# Designing an antibody Fv against a DUF1476 domain-containing protein from Rhizobiaceae

The target, whose residues carry no prefix: MTALKKRAQALENQFARQAEIQFKARVRGSKMVGRWAAYTMGLDDVEAYARTVAVKQVVEPHRLLEQLRQDFSSAGVAVSDADIDSRIHQFIEQATDEIFAGQ

The starting Fv, with heavy (H:) and light (L:) chains each numbered sequentially: VH: EVQLEESGPELVKPGASVKISCKASGYTFSIYVDNWLRQKPGQGLEWIGWVFEDYTEKNEKFKDKATLTADTSSSIVYMHLSSLTSDDNAVYFCTRGLGDYYFQYWGEGTLLTVSS VL: DILMTQTPLSLPVSLGDQASISCRSSQSLLNERGENYLEWYLQKPGQSPTLLIYKASIRFSGVPDRFSGSGSGTDFTLKISRVEAEDLGVYYCFQSYDTPYTFGAGTKLEVK

Predicted structure:
Amino acid sequence: MTALKKRAQALENQFARQAEIQFKARVRGSKMVGRWAAYTMGLDDVEAYARTVAVKQVVEPHRLLEQLRQDFSSAGVAVSDADIDSRIHQFIEQATDEIFAGQ
Amino acid sequence: EVQLEESGPELVKPGASVKISCKASGYTFSIYVDNWLRQKPGQGLEWIGWVFEDYTEKNEKFKDKATLTADTSSSIVYMHLSSLTSDDNAVYFCTRGLGDYYFQYWGEGTLLTVSS
Amino acid sequence: DILMTQTPLSLPVSLGDQASISCRSSQSLLNERGENYLEWYLQKPGQSPTLLIYKASIRFSGVPDRFSGSGSGTDFTLKISRVEAEDLGVYYCFQSYDTPYTFGAGTKLEVK
């Protein structure tokens, strides 16, 4: 394998690793959001709910805020879109820091 | 690099079932989403469904035709196709991605031929 | 279901030409954060499709800069500044905004 090909392959692997870390942070952060939302709504099974939020982040991340808004409304809990959005960003950032610190 | 290895071509009789596999090798992600797609001869692409861990969603068109499962410990995803007819003749692709890049990596395709 | 309409369905070119492919969706693919859930794929003869562009305009890693995507909402364009022989094949647009996820019918880029 030529030096140029080895270097090209190393860059490709680095990109895939970075993308995986970013995706992992979004999923972990979404579980944190889910736990916060579950506690706020007074749900019994916090981890089960947090997992549904993480699945939503995986397959329809653009609808995560909408899903949380609907769930809060169904539970009779008033949480603004701005507060939900702030928590999503906060917890994804925290998850990112944790992954870099622990990995 | 992620490489997706699909099971080989299938030649089956009408009414039979088939189970197509897709195994990741090379660099395997610890977290990922898999999809199945279909391409009939000379036609475009159709989405069948996604798999994430033990969760799935299918295109309603395929709810009675396809069953999607995964073995996450071995990084293999499966699609079971039942009650086969010539309408099921197609190449079936698996994909793996990380959310924002839904079809980032593709298998080479599995040719299914249902003989009359 | 979101209908994806590509034009043209066949695009004959000479090598070195600029090529332009249009994709129109039956509803907006734009989320509240300004992201378009629109992708472009190339399927070369006898091969699996490969990802070119995601979020309407972002080139996937390793895709040459002669490929560019533009547009927003319901109208999207893929441009190839100078077509090379390796660019020949069928181009598909794809929406990942709502299930069922759907493709355009494809645009065959071929030498005239």
């Amino acid at each position: 394998m030529t030096a140029l090909k080895k270097r090209a392959q190393a860059l490709e692997n680095q990109f895939a690793r970075q993308a995986e870390i970013q995706f992992k942070a979004r999923v972990r952060g979404s579980k944190m959001v889910g736990r916060w939302a579950a506690y706020t709504m007074g749900l019994d099974d916090v981890e089960a709910y947090a997992r549904t939020v993480a699945v939503k982040q995986v397959v329809e991340p653009h609808r995560l805020l909408e899903q949380l808004r609907q769930d809060f409304s169904s539970a009779g809990v008033a949480v603004s879109d701005a507060d939900i959005d702030s928590r999503i960003h906060q917890f994804i950032e925290q998850a990112t820091d944790e992954i870099f610190a622990g990995q | 690099e992620v490489q997706l290895e699909e099971s080989g071509p299938e030649l089956v009789k009408p009414g039979a079932s088939v189970k197509i596999s897709c195994k990741a090798s090379g660099y395997t992600f610890s977290i990922y989403v898999d999809n199945w797609l279909r391409q009939k001869p000379g036609q475009g692409l159709e989405w069948i469904g996604w798999v994430f861990e033990d969760y799935t969603e299918k295109n309603e068109k395929f709810k009675d035709k396809a069953t999607l499962t995964a073995d996450t410990s071995s990084s293999i995803v499966y699609m079971h196709l039942s009650s086969l007819t010539s309408d099921d003749n197609a190449v079936y692709f698996c994909t793996r991605g990380l959310g924002d890049y839904y079809f980032q990596y593709w298998g080479e395709g599995t040719l299914l031929t249902v003989s009359s | 279901d979101i209908l994806m309409t590509q034009t043209p369905l066949s695009l004959p070119v000479s090598l070195g030409d600029q090529a332009s492919i249009s994709c129109r969706s039956s509803q907006s693919l734009l989320n509240e954060r300004g992201e378009n859930y629109l992708e472009w794929y190339l399927q070369k003869p006898g091969q699996s499709p490969t990802l070119l562009i995601y979020k309407a305009s972002i080139r996937f890693s390793g895709v040459p800069d002669r490929f560019s995507g533009s547009g927003s909402g319901t109208d999207f364009t893929l441009k190839i500044s100078r077509v090379e022989a390796e660019d020949l094949g069928v181009y598909y647009c794809f929406q990942s905004y709502d299930t069922p996820y759907t493709f355009g019918a494809g645009t065959k880029l071929e030498v005239k």

All structures and changes in binding described here are predictions, not measurements.

## D to L at position H:100, R to G at position L:33

Problem: How does the starting design respond to these replacements in CDR-H3 and CDR-L1?

Solution: Computed binding goes down sharply. H:D100 only grazed R26, while L:R33 formed a salt bridge with D85, which glycine cannot do. The variant has no reliable pose, so the cause remains uncertain.

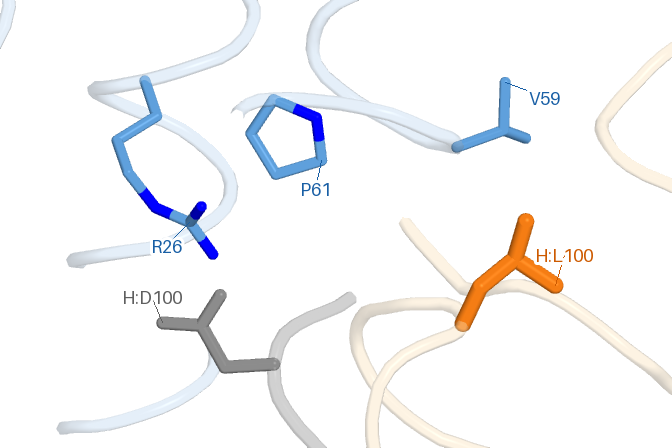
D to L at position H:100 near R26, V59 and P61, overlaid on the earlier pose, with the old side chain gray, the new orange and target residues blue. Throughout, dashed lines are the polar contacts of just the one model drawn; the text goes by what most predictions agree on, which may be fewer bonds.

## R to N at position L:33, Y to R at position L:97

Problem: What follows from moving a positive charge from CDR-L1 to CDR-L3?

Solution: Predicted binding is reduced. L:N33 loses the D85 salt bridge. L:R97 keeps the backbone hydrogen bond to H62 but gives up tyrosine's packing there and brings a like charge near R63. Either replacement could be responsible.

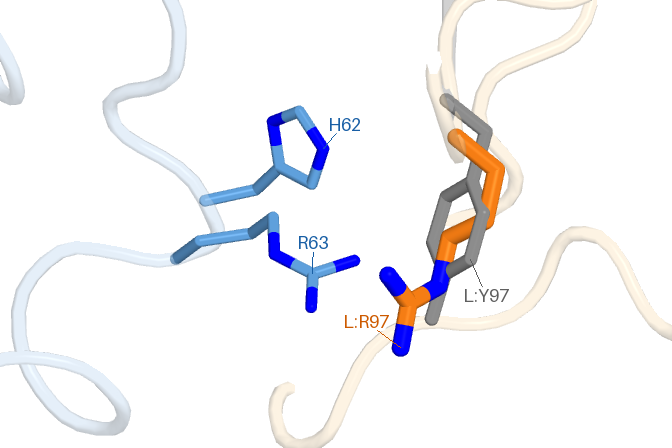
Y to R at position L:97, with H62 and R63.

## S to H at position H:30, R to Q at position L:33

Problem: Do these polar alternatives suit CDR-H1 and CDR-L1?

Solution: The modelled interface deteriorates greatly. H:H30 retains the backbone hydrogen bond to E20 but loses serine's side-chain bond. Neutral L:Q33 merely brushes D85. Both acidic target residues thus lose a favorable interaction.

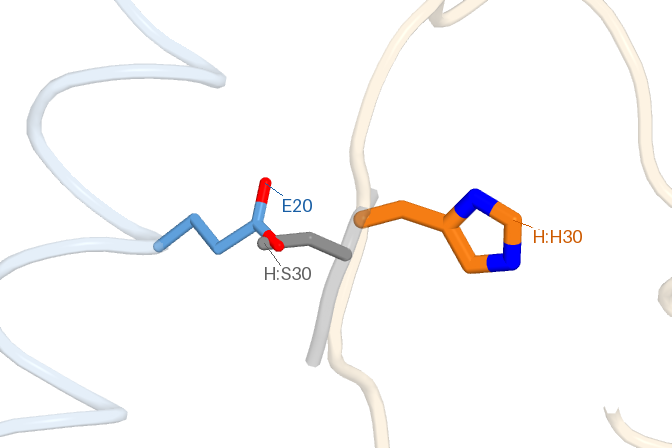
S to H at position H:30 beside E20, with the old binder overlaid on the new pose.

## E to Q at position H:53

Problem: What happens when this CDR-H2 acid becomes an amide?

Solution: The predicted effect is negative. The salt bridge with R51 disappears, the pose shifts, and H:S30 loses its hydrogen bonds to E20. Since glutamine is similar in size, the charge probably helped position this design.

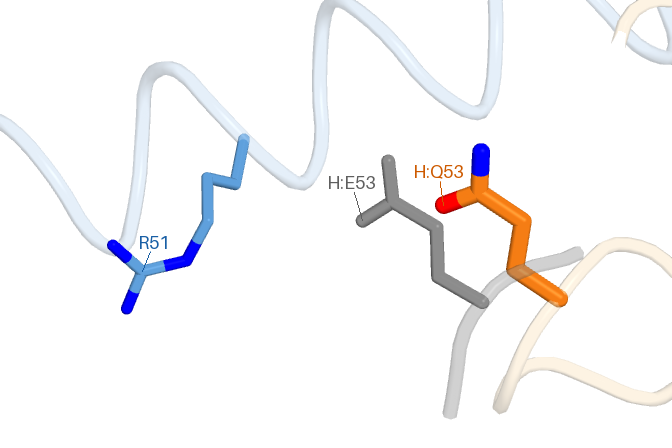
E to Q at position H:53, with R51.

## S to R at position H:30, Y to I at position L:37

Problem: How do arginine in CDR-H1 and isoleucine in CDR-L1 fare together?

Solution: They are predicted to weaken binding greatly. Arginine might seem a natural partner for E20, yet H:R30 makes no stable contact, and serine's hydrogen bonds vanish. L:I37 still rests against H62, making H:30 the likelier cause.

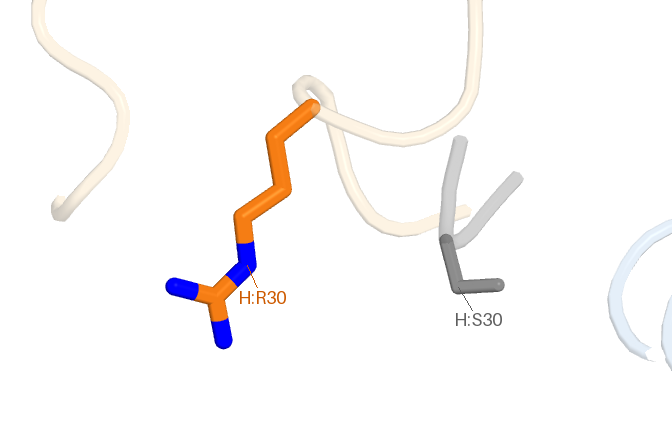
S to R at position H:30, with the old binder overlaid on the new pose.

## Y to R at position H:101, Y to F at position L:37

Problem: What does replacing these tyrosines in CDR-H3 and CDR-L1 do?

Solution: Computed binding goes down. H:101 still just skims A19, and L:F37 preserves the packing on H62, so local contacts explain little. Elsewhere, the salt bridge between H:E53 and R51 is lost.

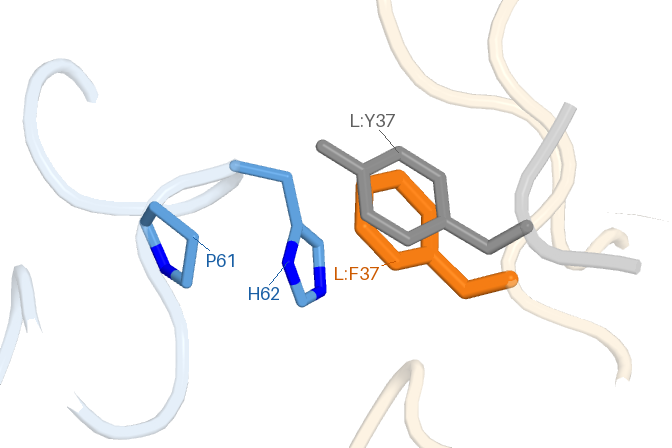
Y to F at position L:37, with P61 and H62.

## F to Y at position H:52, L to E at position H:98

Problem: How does added polarity in CDR-H2 and CDR-H3 affect the design?

Solution: Predicted binding is greatly reduced, and no dependable pose emerges. H:F52 lay against V55 and V58, and H:L98 against A19, E20 and F23. Burying a charge near E20 is plausibly costly, though the added hydroxyl may also matter.

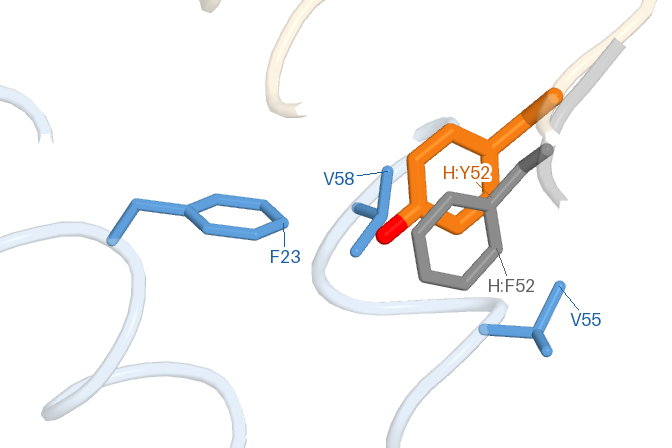
F to Y at position H:52, with F23, V55 and V58.

## F to I at position H:29

Problem: Can a branched hydrophobic side chain stand in for this CDR-H1 ring?

Solution: The replacement is predicted to weaken binding. H:F29 covered A16 and E20, a helical turn apart, whereas H:I29 reaches only E20. The ring's breadth seems to count.

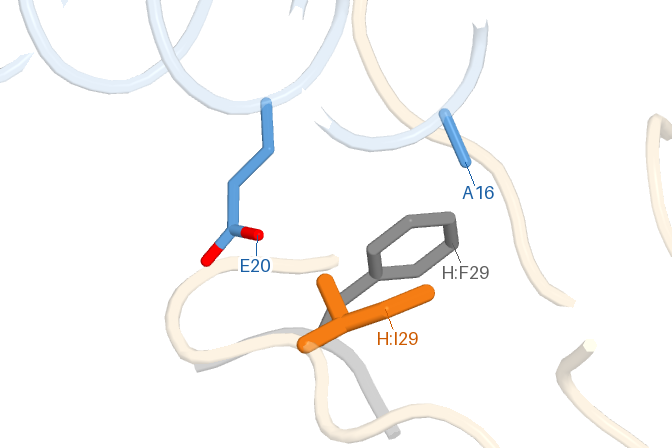
F to I at position H:29, with A16 and E20.

## I to M at position H:31, Q to P at position H:104

Problem: What do methionine in CDR-H1 and proline in CDR-H3 bring?

Solution: Predicted binding is improved, and this becomes the best design so far. H:M31 keeps isoleucine's packing on F23, K24 and V27, and H:F52 now also reaches F23. H:104 has no lasting target contact in either form. Flexible methionine may fit better, or proline may stiffen its loop; this step cannot separate them.

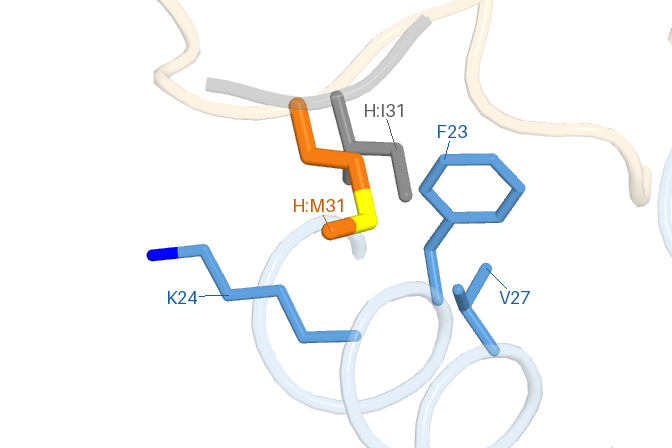
I to M at position H:31, with F23, K24 and V27.

## S to F at position L:96

Problem: With H:M31 and H:P104 carried forward, how does a larger CDR-L3 residue fare?

Solution: The predicted effect is strongly negative. Like serine, L:F96 hardly meets H62. L:E32 gains a salt bridge with R69, but H:E1 loses its backbone bond to N13 and H:Y27 leaves A16. The ring may disturb how the Fv sits.

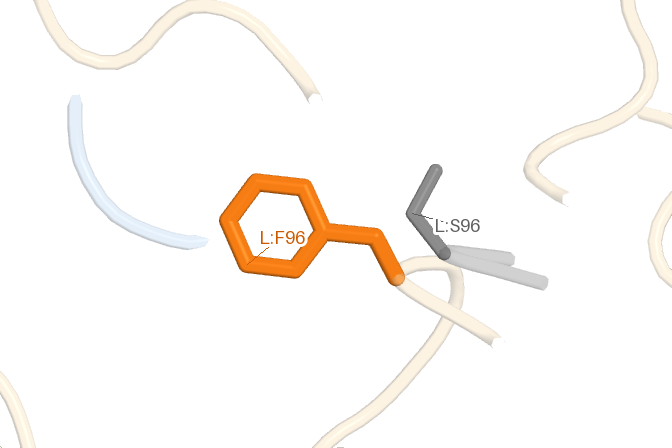
S to F at position L:96.

## G to Q at position H:97, E to S at position L:32

Problem: What comes of enlarging a CDR-H3 residue while shrinking one in CDR-L1?

Solution: Computed binding goes down steeply. Neither original residue held the target steadily, and H:Q97 only brushes V58. Packing is lost between H:M31 and K24, H:F52 and F23, and L:N31 and H62, suggesting an indirect effect on loop shape.

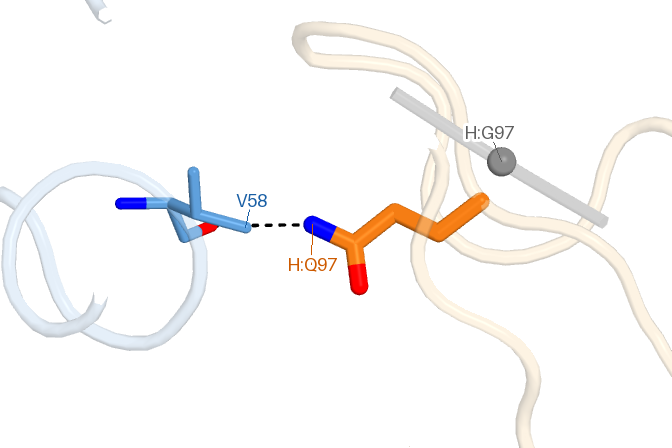
G to Q at position H:97, with V58.

## N to A at position L:31

Problem: What happens when this CDR-L1 amide is trimmed to a methyl group?

Solution: The modelled interface improves, so L:A31 joins the best design so far. Both residues pack against H62, so the contacts leave the gain unexplained. Alanine may avoid the cost of partly burying a polar group.

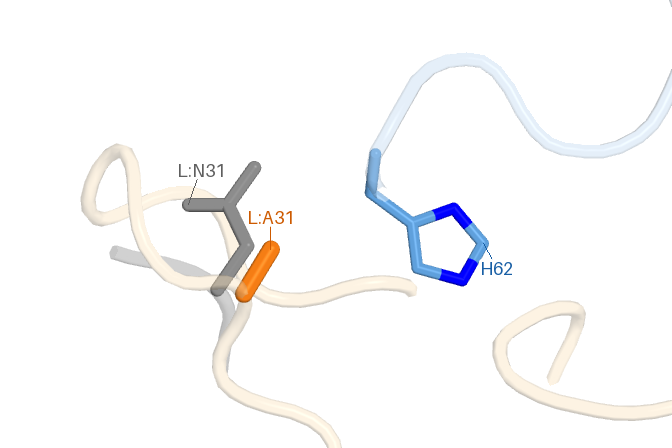
N to A at position L:31, with H62.

## T to G at position H:28, S to G at position H:30

Problem: How does the updated design respond to a pair of glycines in CDR-H1?

Solution: Predicted binding is sharply reduced. H:T28 had no steady contact, but H:S30 hydrogen-bonded to E20 and K24. Those bonds go, as does the one from H:Y27 to E20. The glycines may also loosen the loop.

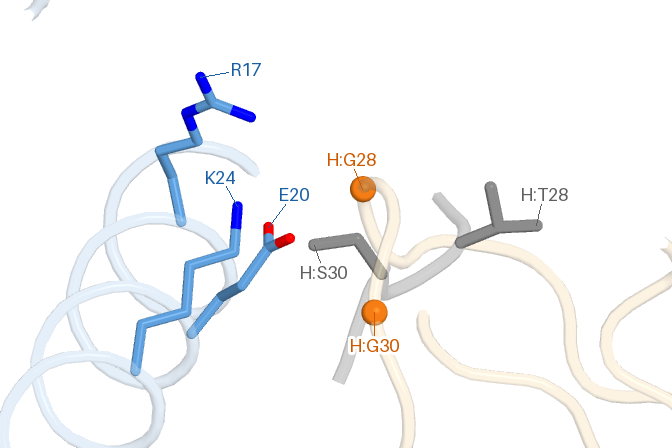
T to G at position H:28 and S to G at position H:30, with R17, E20 and K24.

## E to S at position L:32, S to F at position L:96

Problem: How do these previously tried light-chain replacements behave together?

Solution: The modelled interface deteriorates markedly. In the best design so far, L:E32 forms a salt bridge with R69, which serine loses. L:F96 again scarcely touches H62 and, given its earlier result alone, could account for much of the decline.

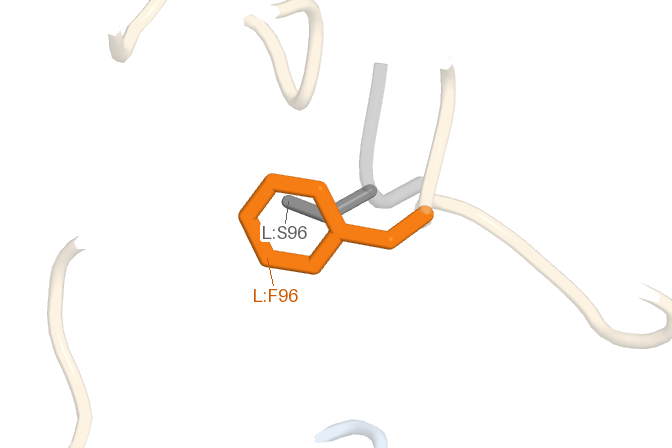
S to F at position L:96.

## F to Q at position H:29, Y to I at position H:101

Problem: What is the effect of exchanging these rings in CDR-H1 and CDR-H3?

Solution: Computed binding goes down a long way. H:Q29 keeps E20 but misses A16, as isoleucine did, and H:Y27 stops packing on N13, A16 and R17. H:I101 preserves tyrosine's contact with F15, so suspicion falls mainly on H:29.

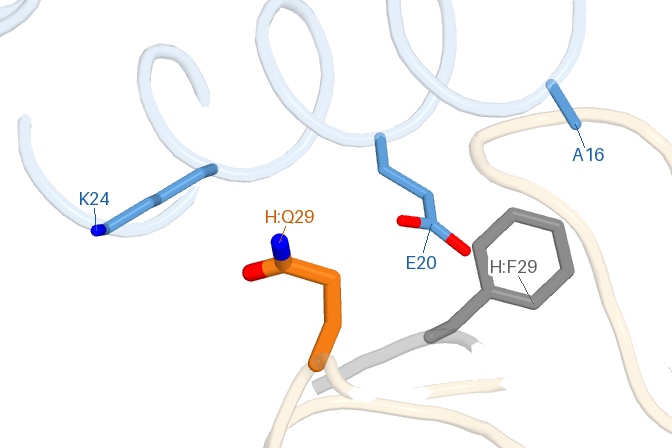
F to Q at position H:29, with A16, E20 and K24.

## F to L at position H:52, Y to I at position L:97

Problem: How do aliphatic side chains compare with these CDR-H2 and CDR-L3 rings?

Solution: The pair is predicted to weaken binding severely. H:F52 spanned F23, V55 and V58; leucine reaches only V55. L:I97 keeps its backbone bond to H62 but loses the packing. Both sites appear to prefer a broad ring.

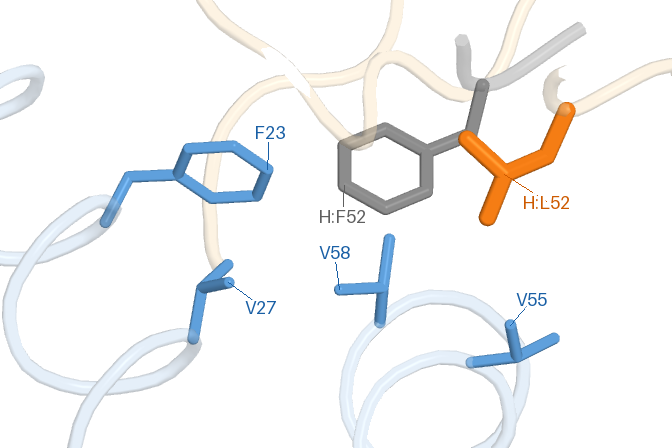
F to L at position H:52, with F23, V27, V55 and V58.

## Y to G at position H:27, V to I at position H:33

Problem: What results from removing one CDR-H1 side chain and lengthening another?

Solution: The predicted effect is large and negative. Glycine forfeits tyrosine's packing on N13, A16 and R17 and its hydrogen bond to E20. H:I33 keeps V58 but loses F23. New salt bridges from H:E53 and H:D54 to R51 do not compensate.

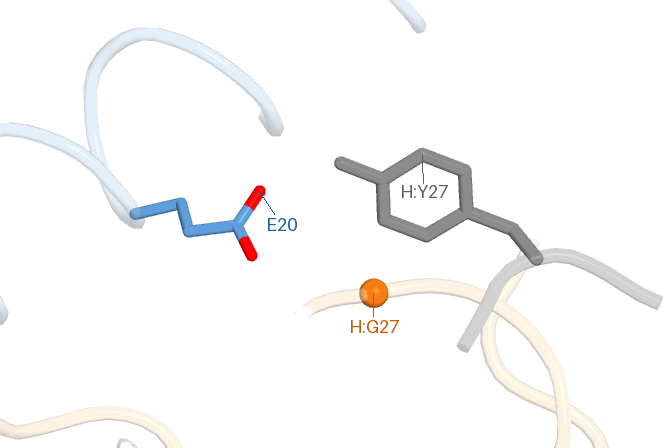
Y to G at position H:27 near E20, with the old binder overlaid on the new pose.

## What this target wants from a binder

The best design overall carries H:M31, H:P104 and L:A31. Its predicted binding is greatly improved over the start, with moderate confidence in the modelled interface.

Its sequence: VH: EVQLEESGPELVKPGASVKISCKASGYTFSMYVDNWLRQKPGQGLEWIGWVFEDYTEKNEKFKDKATLTADTSSSIVYMHLSSLTSDDNAVYFCTRGLGDYYFPYWGEGTLLTVSS VL: DILMTQTPLSLPVSLGDQASISCRSSQSLLAERGENYLEWYLQKPGQSPTLLIYKASIRFSGVPDRFSGSGSGTDFTLKISRVEAEDLGVYYCFQSYDTPYTFGAGTKLEVK

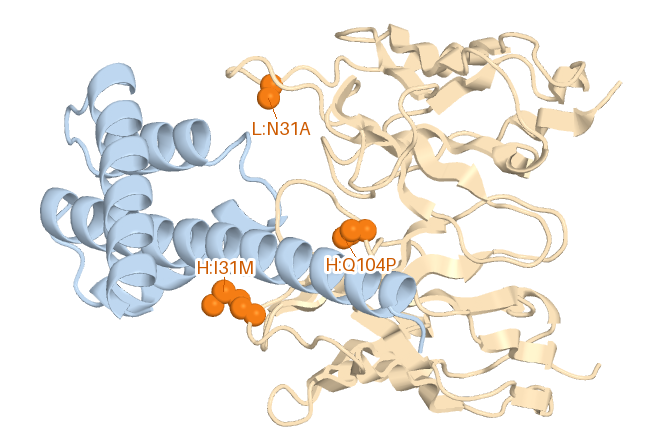
The final complex, with the target pale blue, the binder pale orange and the changed side chains as orange spheres.

Along the target helix around E20, the predictions favor rings at H:27 and H:29 and a small hydrogen-bonding serine at H:30. The patch formed by F23, V27, V55 and V58 suits nonpolar partners: H:M31, H:V33, H:L98 and aromatic H:F52.

At the target's H62 loop, they favor small L:A31 alongside aromatic L:Y37 and L:Y97. Complementary charges complete the interface, pairing L:R33 with D85, L:E32 with R69 and L:D98 with R63. An acid at H:53 is favored in the starting design, although its bridge to R51 is absent from the final model.

The predictions argue against bulk at L:96 and loss of the H:29 ring. More tentatively, because those replacements came in pairs, they discourage glycines in CDR-H1, enlarging H:G97, charging H:98 and neutralizing L:33.